Sequence changes in a nanobody against a bacterial ABM domain-containing protein

Target, ABM domain-containing protein: MSNAGDRCIVVAFISPREGAFDQVKEILESVIPDVHEEPGCEFYALHEDTTGRLVFIEAWDSRELWINHTGLSAVATINERTTGLLATEPDVIEMYGLPVGGEKGVVPQTT

Starting nanobody (the binder), numbered sequentially along the chain: QVQLVESGGGLVQPGRSLRLSCAASGYSLAFSNVAWYRQAPGKQRELVASITFNGYTNYADSVKGRFTISRDNGKNTVYLQMNSLKPEDTAVYYCNVQRQDYWGQGTQVTVSS

Folding the sequences together gives this model.
Amino acid sequence: MSNAGDRCIVVAFISPREGAFDQVKEILESVIPDVHEEPGCEFYALHEDTTGRLVFIEAWDSRELWINHTGLSAVATINERTTGLLATEPDVIEMYGLPVGGEKGVVPQTT
Amino acid sequence: QVQLVESGGGLVQPGRSLRLSCAASGYSLAFSNVAWYRQAPGKQRELVASITFNGYTNYADSVKGRFTISRDNGKNTVYLQMNSLKPEDTAVYYCNVQRQDYWGQGTQVTVSS
Repeated sequence: MSNAGDRCIVVAFISPREGAFDQVKEILESVIPDVHEEPGCEFYALHEDTTGRLVFIEAWDSRELWINHTGLSAVATINERTTGLLATEPDVIEMYGLPVGGEKGVVPQTT
Repeated sequence: QVQLVESGGGLVQPGRSLRLSCAASGYSLAFSNVAWYRQAPGKQRELVASITFNGYTNYADSVKGRFTISRDNGKNTVYLQMNSLKPEDTAVYYCNVQRQDYWGQGTQVTVSS
């Protein structure tokens, strides 16, 4: 089945400029509670990778709801407040599951 | 399926204004740098204006002070407000999402008396 009504999984890589890691982290953390209340947000989870990037791993009920999220205040706040603090534009990848092997082959649902 | 659709072009007299829109479907513009290019007959496509994902703008010298690029992420749309149009602004105007290299089909702007 195509992904038209399927969950939208997102990985967003955010690369702070040298010296700006803590500032960017605090900005991203500040919006998380609001994003958790947005329609269709299954999870929105901030990570640090081993190279100094901040990474969101996200799940949304549908692509439409994820696109809606990108036009809401949390994304606007991130884009505005990280001005001058990023080494590159964010790398945002939307993904759709290709399940194999039952529970271990899918991103878990949260309730 | 990703589509960029430009609109707002037309035939206008010199000194008048037009507002171009670039609406995206199937792709969010919120994290992308977006640019307007134009191409007049027999000329190379040239950068007119660009806006970064976080709102920084750049303009070609020939349009600075007359054109304004803006974005409305809530409508998934980027605009080019073109004031004080001149015959040399006549071209097909294209919207471009830079990193992904998505292009619209273009909208014709013709400035003549």

All structures and effects on binding described here come from computation, not experiment.

(1) The starting nanobody is the template for p.Phe53Leu, in CDR2, where the phenylalanine ring rests against target Asn79, Leu86, Glu89 and Pro90. The variant scores far below the template. No reliable binding pose emerges, suggesting that the smaller leucine cannot stand in for the ring in this loop as it is.

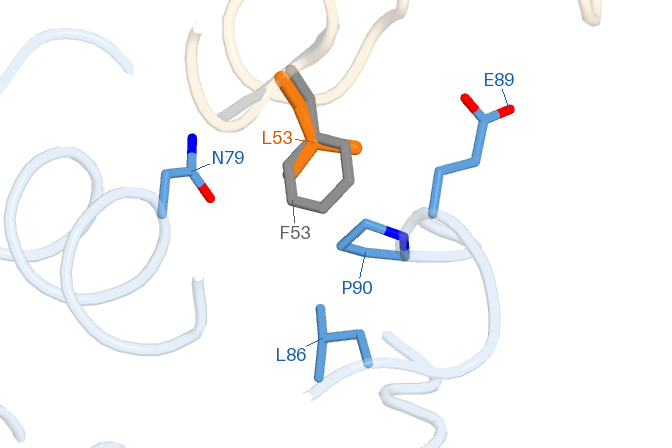
Binder p.Phe53Leu overlaid on the template's pose, with the old side chain in gray, the new one in orange, and target Asn79, Leu86, Glu89 and Pro90 in blue. These views use one predicted model apiece and draw its polar contacts as dashes; the description keeps to bonds found in a majority of the models.

(2) The variant p.Ala30Asn/p.Tyr56His alters CDR1 Ala30, which makes a backbone hydrogen bond with target Asn79, and CDR2 Tyr56, which lies against target Thr83. Predicted affinity falls sharply. The complex is too uncertain to assign contacts. Crowding at position 30 or loss of packing at position 56 could be responsible, but this variant cannot separate them.

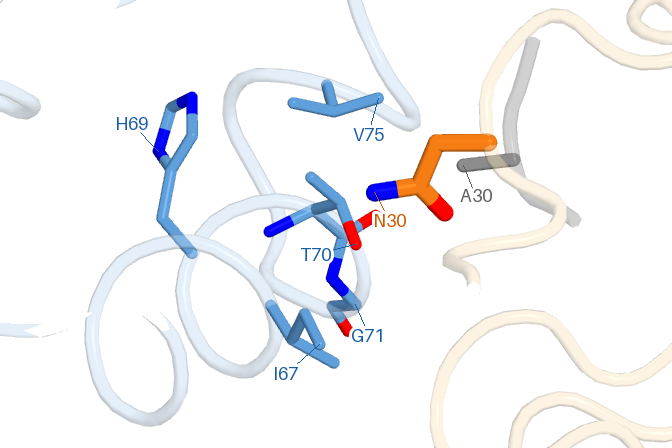
Binder p.Ala30Asn overlaid on the template's pose near target Thr70, Gly71 and Val75.

(3) In CDR1, p.Tyr27Phe removes the hydroxyl from a residue that only grazes target Arg63. The modelled interaction is essentially unchanged, and the template is retained. Phe27 brushes target Glu94, while binder Arg99 gains a hydrogen bond to the backbone of target Glu89. The hydroxyl appears to contribute little at this edge of the interface.

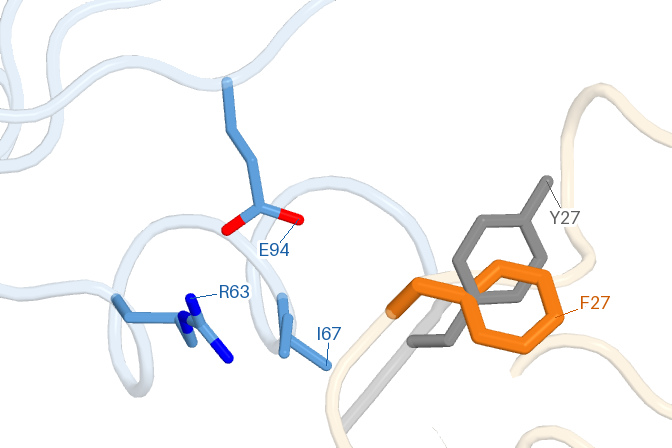
Binder p.Tyr27Phe with target Arg63, Ile67 and Glu94.

(4) The change p.Asn33Thr replaces a CDR1 residue that hydrogen-bonds to target Glu89. It is predicted to strengthen binding, and this variant becomes the template. Thr33 keeps a hydrogen bond to Glu89 and adds one through the backbone, although binder Asn54 loses its packing against target Asn79. The shorter, branched side chain may let the target loop approach more closely while still offering it a hydrogen-bond donor.

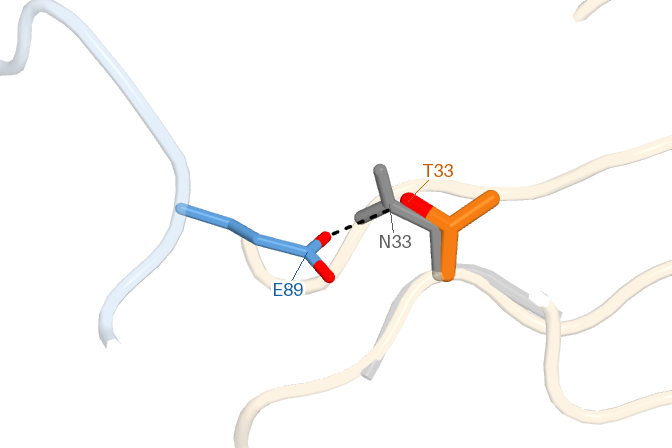
Binder p.Asn33Thr with target Glu89.

(5) On the Thr33 template, p.Phe53Leu again replaces the ring that contacts target Asn79, Leu86, Glu89 and Pro90. The modelled interaction gets much weaker. The binder cannot be placed with confidence, so Thr33 apparently does not compensate for the change.

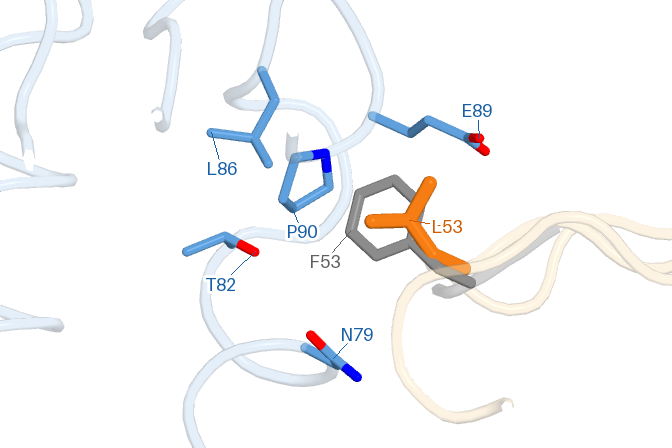
Binder p.Phe53Leu overlaid on the template's pose near target Asn79, Thr82, Leu86, Glu89 and Pro90.

(6) With p.Ala30Glu, a long acidic side chain replaces the alanine that shares a backbone hydrogen bond with target Asn79. Predicted affinity falls steeply. There is no dependable pose to inspect, but a residue this close to the target may have little room, and burying a charge is costly. Limited space would also fit the result with asparagine in variant 2.

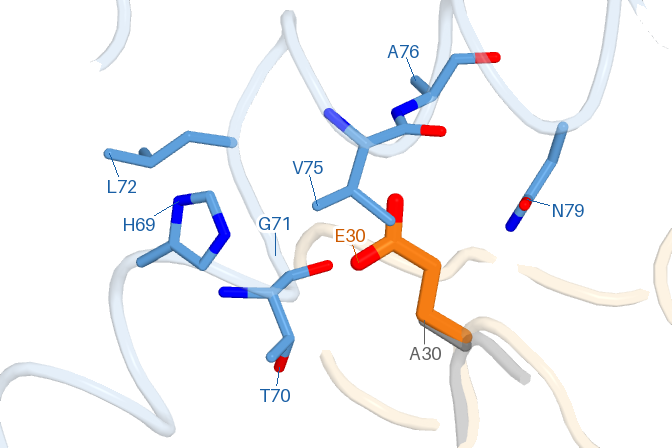
Binder p.Ala30Glu overlaid on the template's pose near target Thr70, Gly71, Val75 and Asn79.

(7) The CDR1 change p.Ser32Tyr puts an aromatic ring where serine makes only slight contact with target Glu89. This variant scores below the template. Tyr32 does form a hydrogen bond to the backbone of target Val92, in a strand, but accommodating the ring probably costs more than that bond returns.

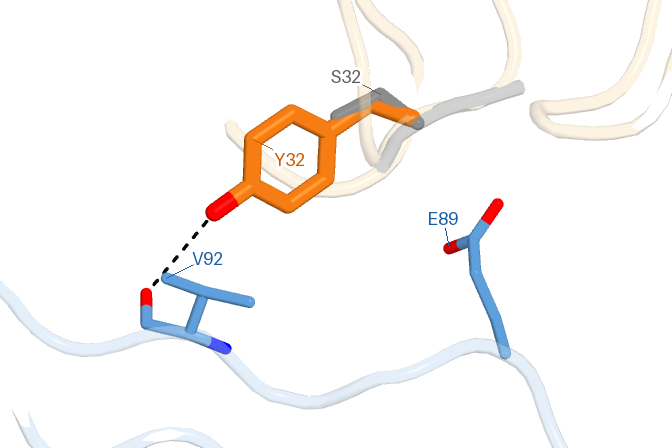
Binder p.Ser32Tyr with target Glu89 and Val92.

(8) Two rings are altered in p.Phe31Tyr/p.Phe53Leu. CDR1 Phe31 sits against target Thr70, Val75, Pro90 and Val92, and CDR2 Phe53 against target Asn79, Leu86, Glu89 and Pro90. The pair is predicted to weaken binding greatly, and it yields no credible complex. A hydroxyl may suit the largely nonpolar surroundings of position 31 poorly, but p.Phe53Leu alone already causes a large loss on this template, so the effect of Tyr31 is unknown.

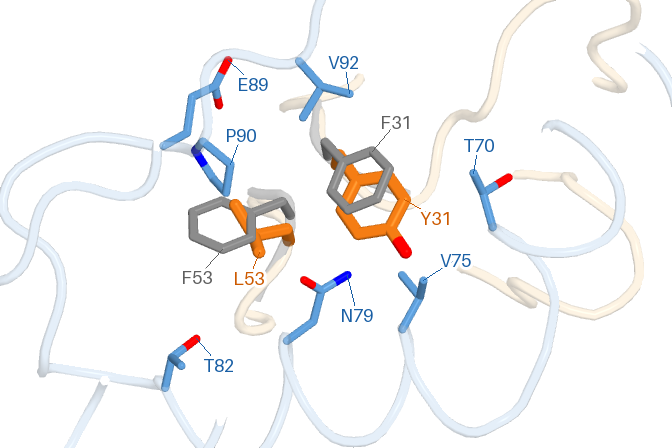
Binder p.Phe31Tyr/p.Phe53Leu overlaid on the template's pose near target Thr70, Val75, Asn79, Pro90 and Val92.

(9) The change p.Tyr27Val removes a ring that, in the current template, lightly touches target Ile67. Predicted affinity holds about steady, and the change is not kept. Val27 has no consistent contact with the target. Together with variant 3, this suggests that the side chain here matters little.

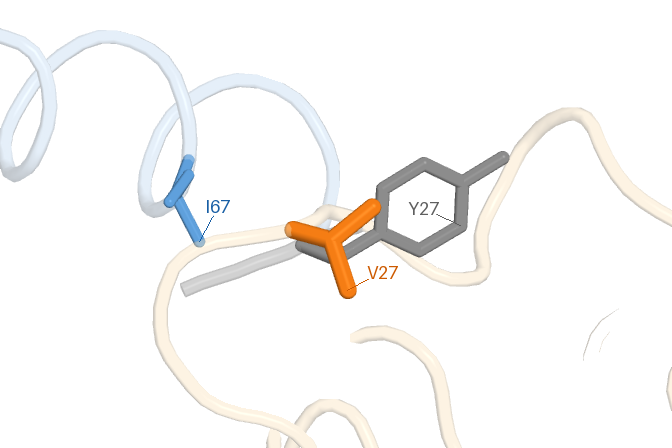
Binder p.Tyr27Val with target Ile67.

(10) In p.Ser32Ala, the serine that brushes target Glu89 loses its hydroxyl. The variant scores about level with the template, which stays in place. Ala32 keeps the same marginal contact, while target Asn79 gains a backbone hydrogen bond with binder Phe53 and packing from binder Asn54. Given variant 7, small size seems more important at position 32 than hydrogen bonding.

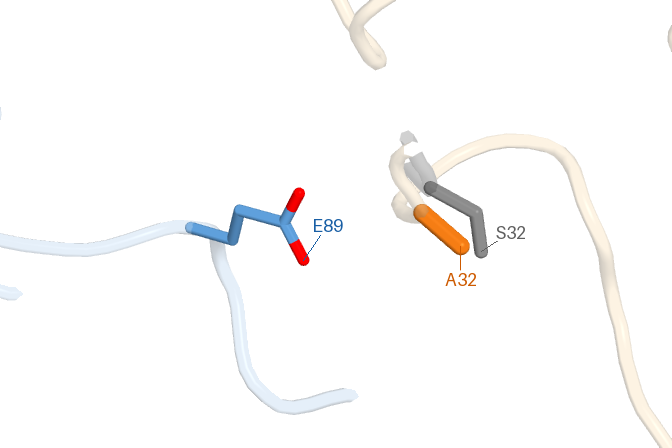
Binder p.Ser32Ala with target Glu89.

(11) At the start of CDR1, p.Gly26Phe replaces a glycine that just reaches target Arg63. The modelled interaction gets much stronger, and Phe26 joins Thr33 in the template. The new ring only skims target Arg63 and Glu94, which does not explain so large a gain. Elsewhere, backbone hydrogen bonds appear between binder Tyr27 and target Glu94 and between binder framework Asn73 and target Thr70, while binder Arg99 stops packing against target Asp91. Replacing a flexible glycine may settle CDR1 into a shape that seats the nanobody better.

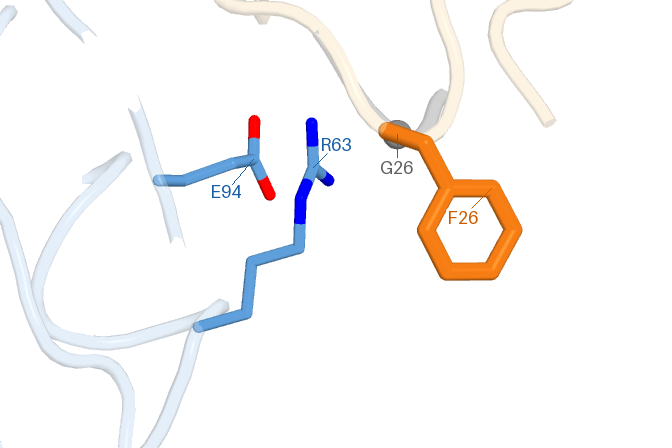
Binder p.Gly26Phe near target Arg63 and Glu94, with the previous binder overlaid on the variant's pose.

(12) The variant p.Phe31Met/p.Phe53Lys puts flexible chains in place of Phe31, which contacts target Thr70, Val75 and Val92, and Phe53, which contacts target Asn79, Leu86, Glu89 and Pro90. It scores far below the template, and its pose is uncertain. Lost ring packing or a charge near the target's leucine and proline could explain this, but neither change is tested alone.

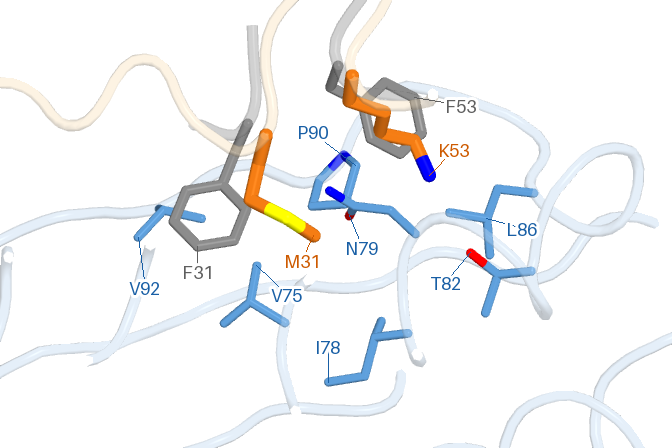
Binder p.Phe31Met/p.Phe53Lys with target Val75, Asn79, Leu86, Pro90 and Val92.

(13) The change p.Phe53Leu is now made alongside Phe26 and Thr33, in a template where Phe53 still meets target Asn79, Leu86, Glu89 and Pro90. Predicted affinity again falls by a wide margin. No trustworthy pose is found, implying that the two CDR1 changes are not enough to accommodate leucine in an otherwise unaltered CDR2.

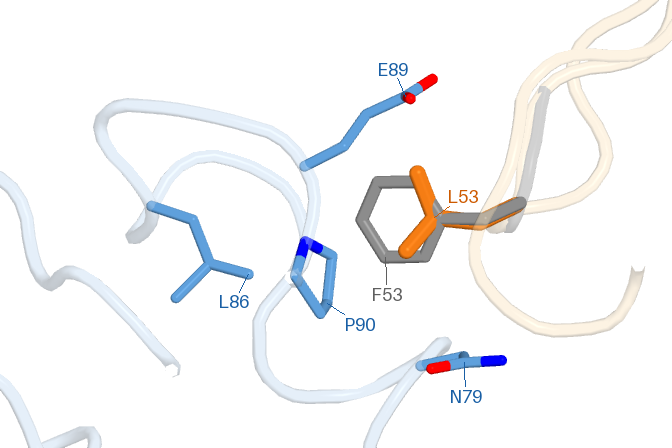
Binder p.Phe53Leu overlaid on the template's pose near target Asn79, Leu86, Glu89 and Pro90.

(14) In CDR3, p.Arg99Lys keeps the positive charge of a residue that hydrogen-bonds to the backbone of target Glu89. Predicted binding is about the same, and arginine is retained. Lys99 makes only glancing contact with target Thr88 and Glu89, so the hydrogen bond seems dispensable. The salt bridge that Arg99 forms with target Asp91 in the starting complex is already absent from this template.

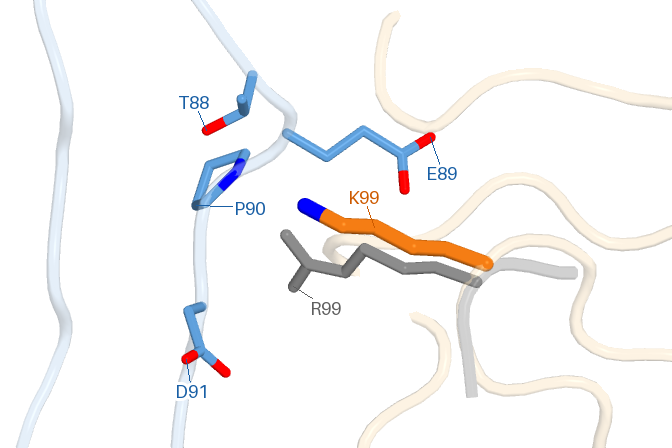
Binder p.Arg99Lys with target Thr88, Glu89, Pro90 and Asp91.

(15) With p.Phe53Ile, a β-branched aliphatic residue replaces the ring lying on target Asn79, Leu86, Glu89 and Pro90. The change is predicted to weaken binding severely. The new contacts cannot be assigned reliably, but hydrophobicity alone appears insufficient at this position.

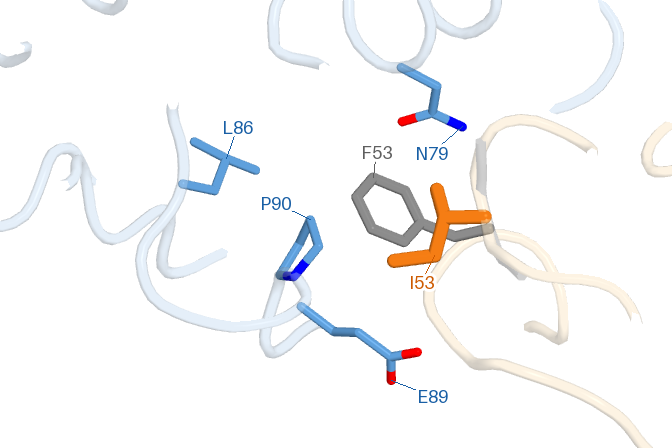
Binder p.Phe53Ile overlaid on the template's pose near target Asn79, Leu86, Glu89 and Pro90.

(16) Adjacent CDR2 residues change in p.Phe53Leu/p.Asn54Gln. Phe53 contacts target Asn79, Leu86, Glu89 and Pro90, while Asn54 leans on target Asn79 and hydrogen-bonds to target Thr83. Predicted affinity rises, and both changes enter the template. Leu53 fits against target Asn79, Glu89 and Pro90 and gains a backbone hydrogen bond with Asn79, whereas Gln54 only grazes target Asn79 and Thr83. This variant differs from variant 13 solely by Gln54, so the effect of leucine depends on its neighbor. Releasing the Asn54 contacts may let the loop shift and bring the smaller side chain into place. Whether Gln54 would help beside Phe53 is untested.

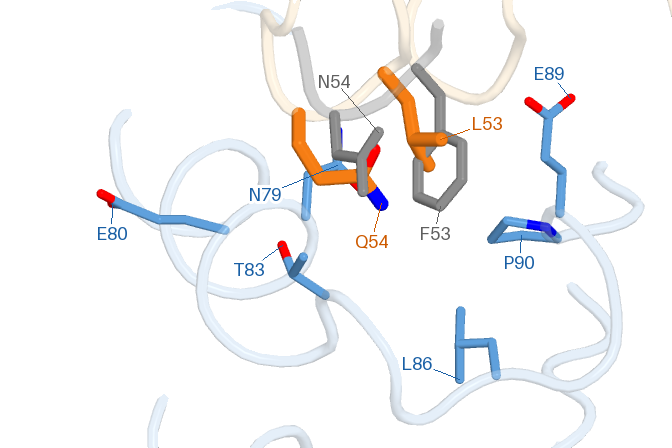
Binder p.Phe53Leu/p.Asn54Gln with target Asn79, Thr83, Leu86, Glu89 and Pro90.

(17) The CDR1 change p.Ser28Asn enlarges a residue that now nestles against Trp66 in a target helix. The modelled interaction gets far weaker, so serine stays. No well-defined complex results, possibly because the larger amide does not fit so close to the helix.

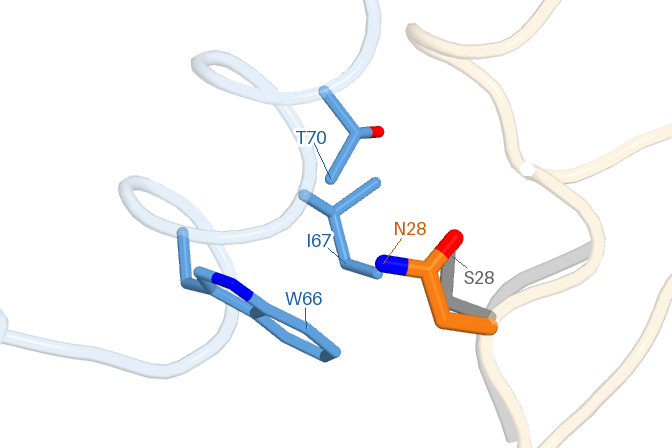
Binder p.Ser28Asn overlaid on the template's pose near target Trp66, Ile67 and Thr70.

The best design overall is variant 16, which carries p.Gly26Phe/p.Asn33Thr/p.Phe53Leu/p.Asn54Gln. It scores far above the starting nanobody, and its interface is predicted with confidence.

Final sequence: QVQLVESGGGLVQPGRSLRLSCAASFYSLAFSTVAWYRQAPGKQRELVASITLQGYTNYADSVKGRFTISRDNGKNTVYLQMNSLKPEDTAVYYCNVQRQDYWGQGTQVTVSS

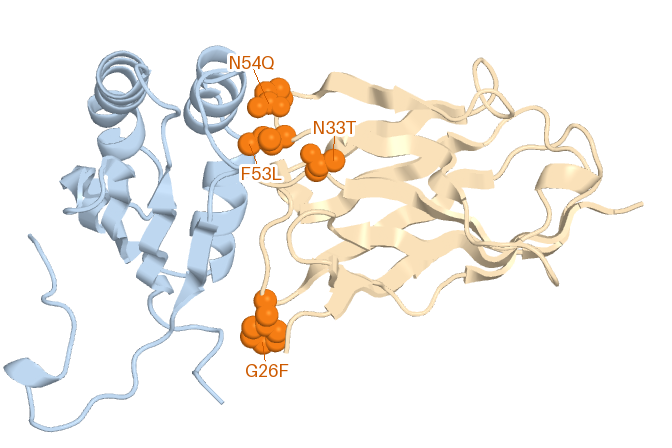
The whole final complex, with the target in pale blue, the binder in pale orange, and side chains that differ from the start as orange spheres.

The predictions favor a binder that combines close packing with backbone hydrogen bonds, mainly through CDR1 and CDR2. In CDR1, they favor small residues facing the target helices: Ser28 against target Trp66, and Ala30 against target Thr70 with a backbone bond to target Asn79. Binder Phe31 covers target Thr70, Val75 and Val92, so a nonpolar ring looks suitable there, although it is never changed alone. Threonine is preferred to asparagine at binder position 33, where it bonds to target Glu89. Phenylalanine is preferred to glycine at binder position 26, perhaps because it supports the backbone bonds from binder Tyr27 to target Glu94 and from binder Asn73 to target Thr70. The framework also contributes Asn76, which rests on target Ile67.

In CDR2, position 53 is predicted to need a nonpolar side chain that fits target Asn79, Glu89 and Pro90, chosen together with position 54. Leu53 with Gln54 scores best, followed by Phe53 with Asn54. The side chains at binder positions 27 and 99 appear more forgiving. The predictions disfavor leucine or isoleucine at binder position 53 beside Asn54, larger polar or charged residues at positions 28 and 30, and a bulky ring at position 32, even one that adds a hydrogen bond.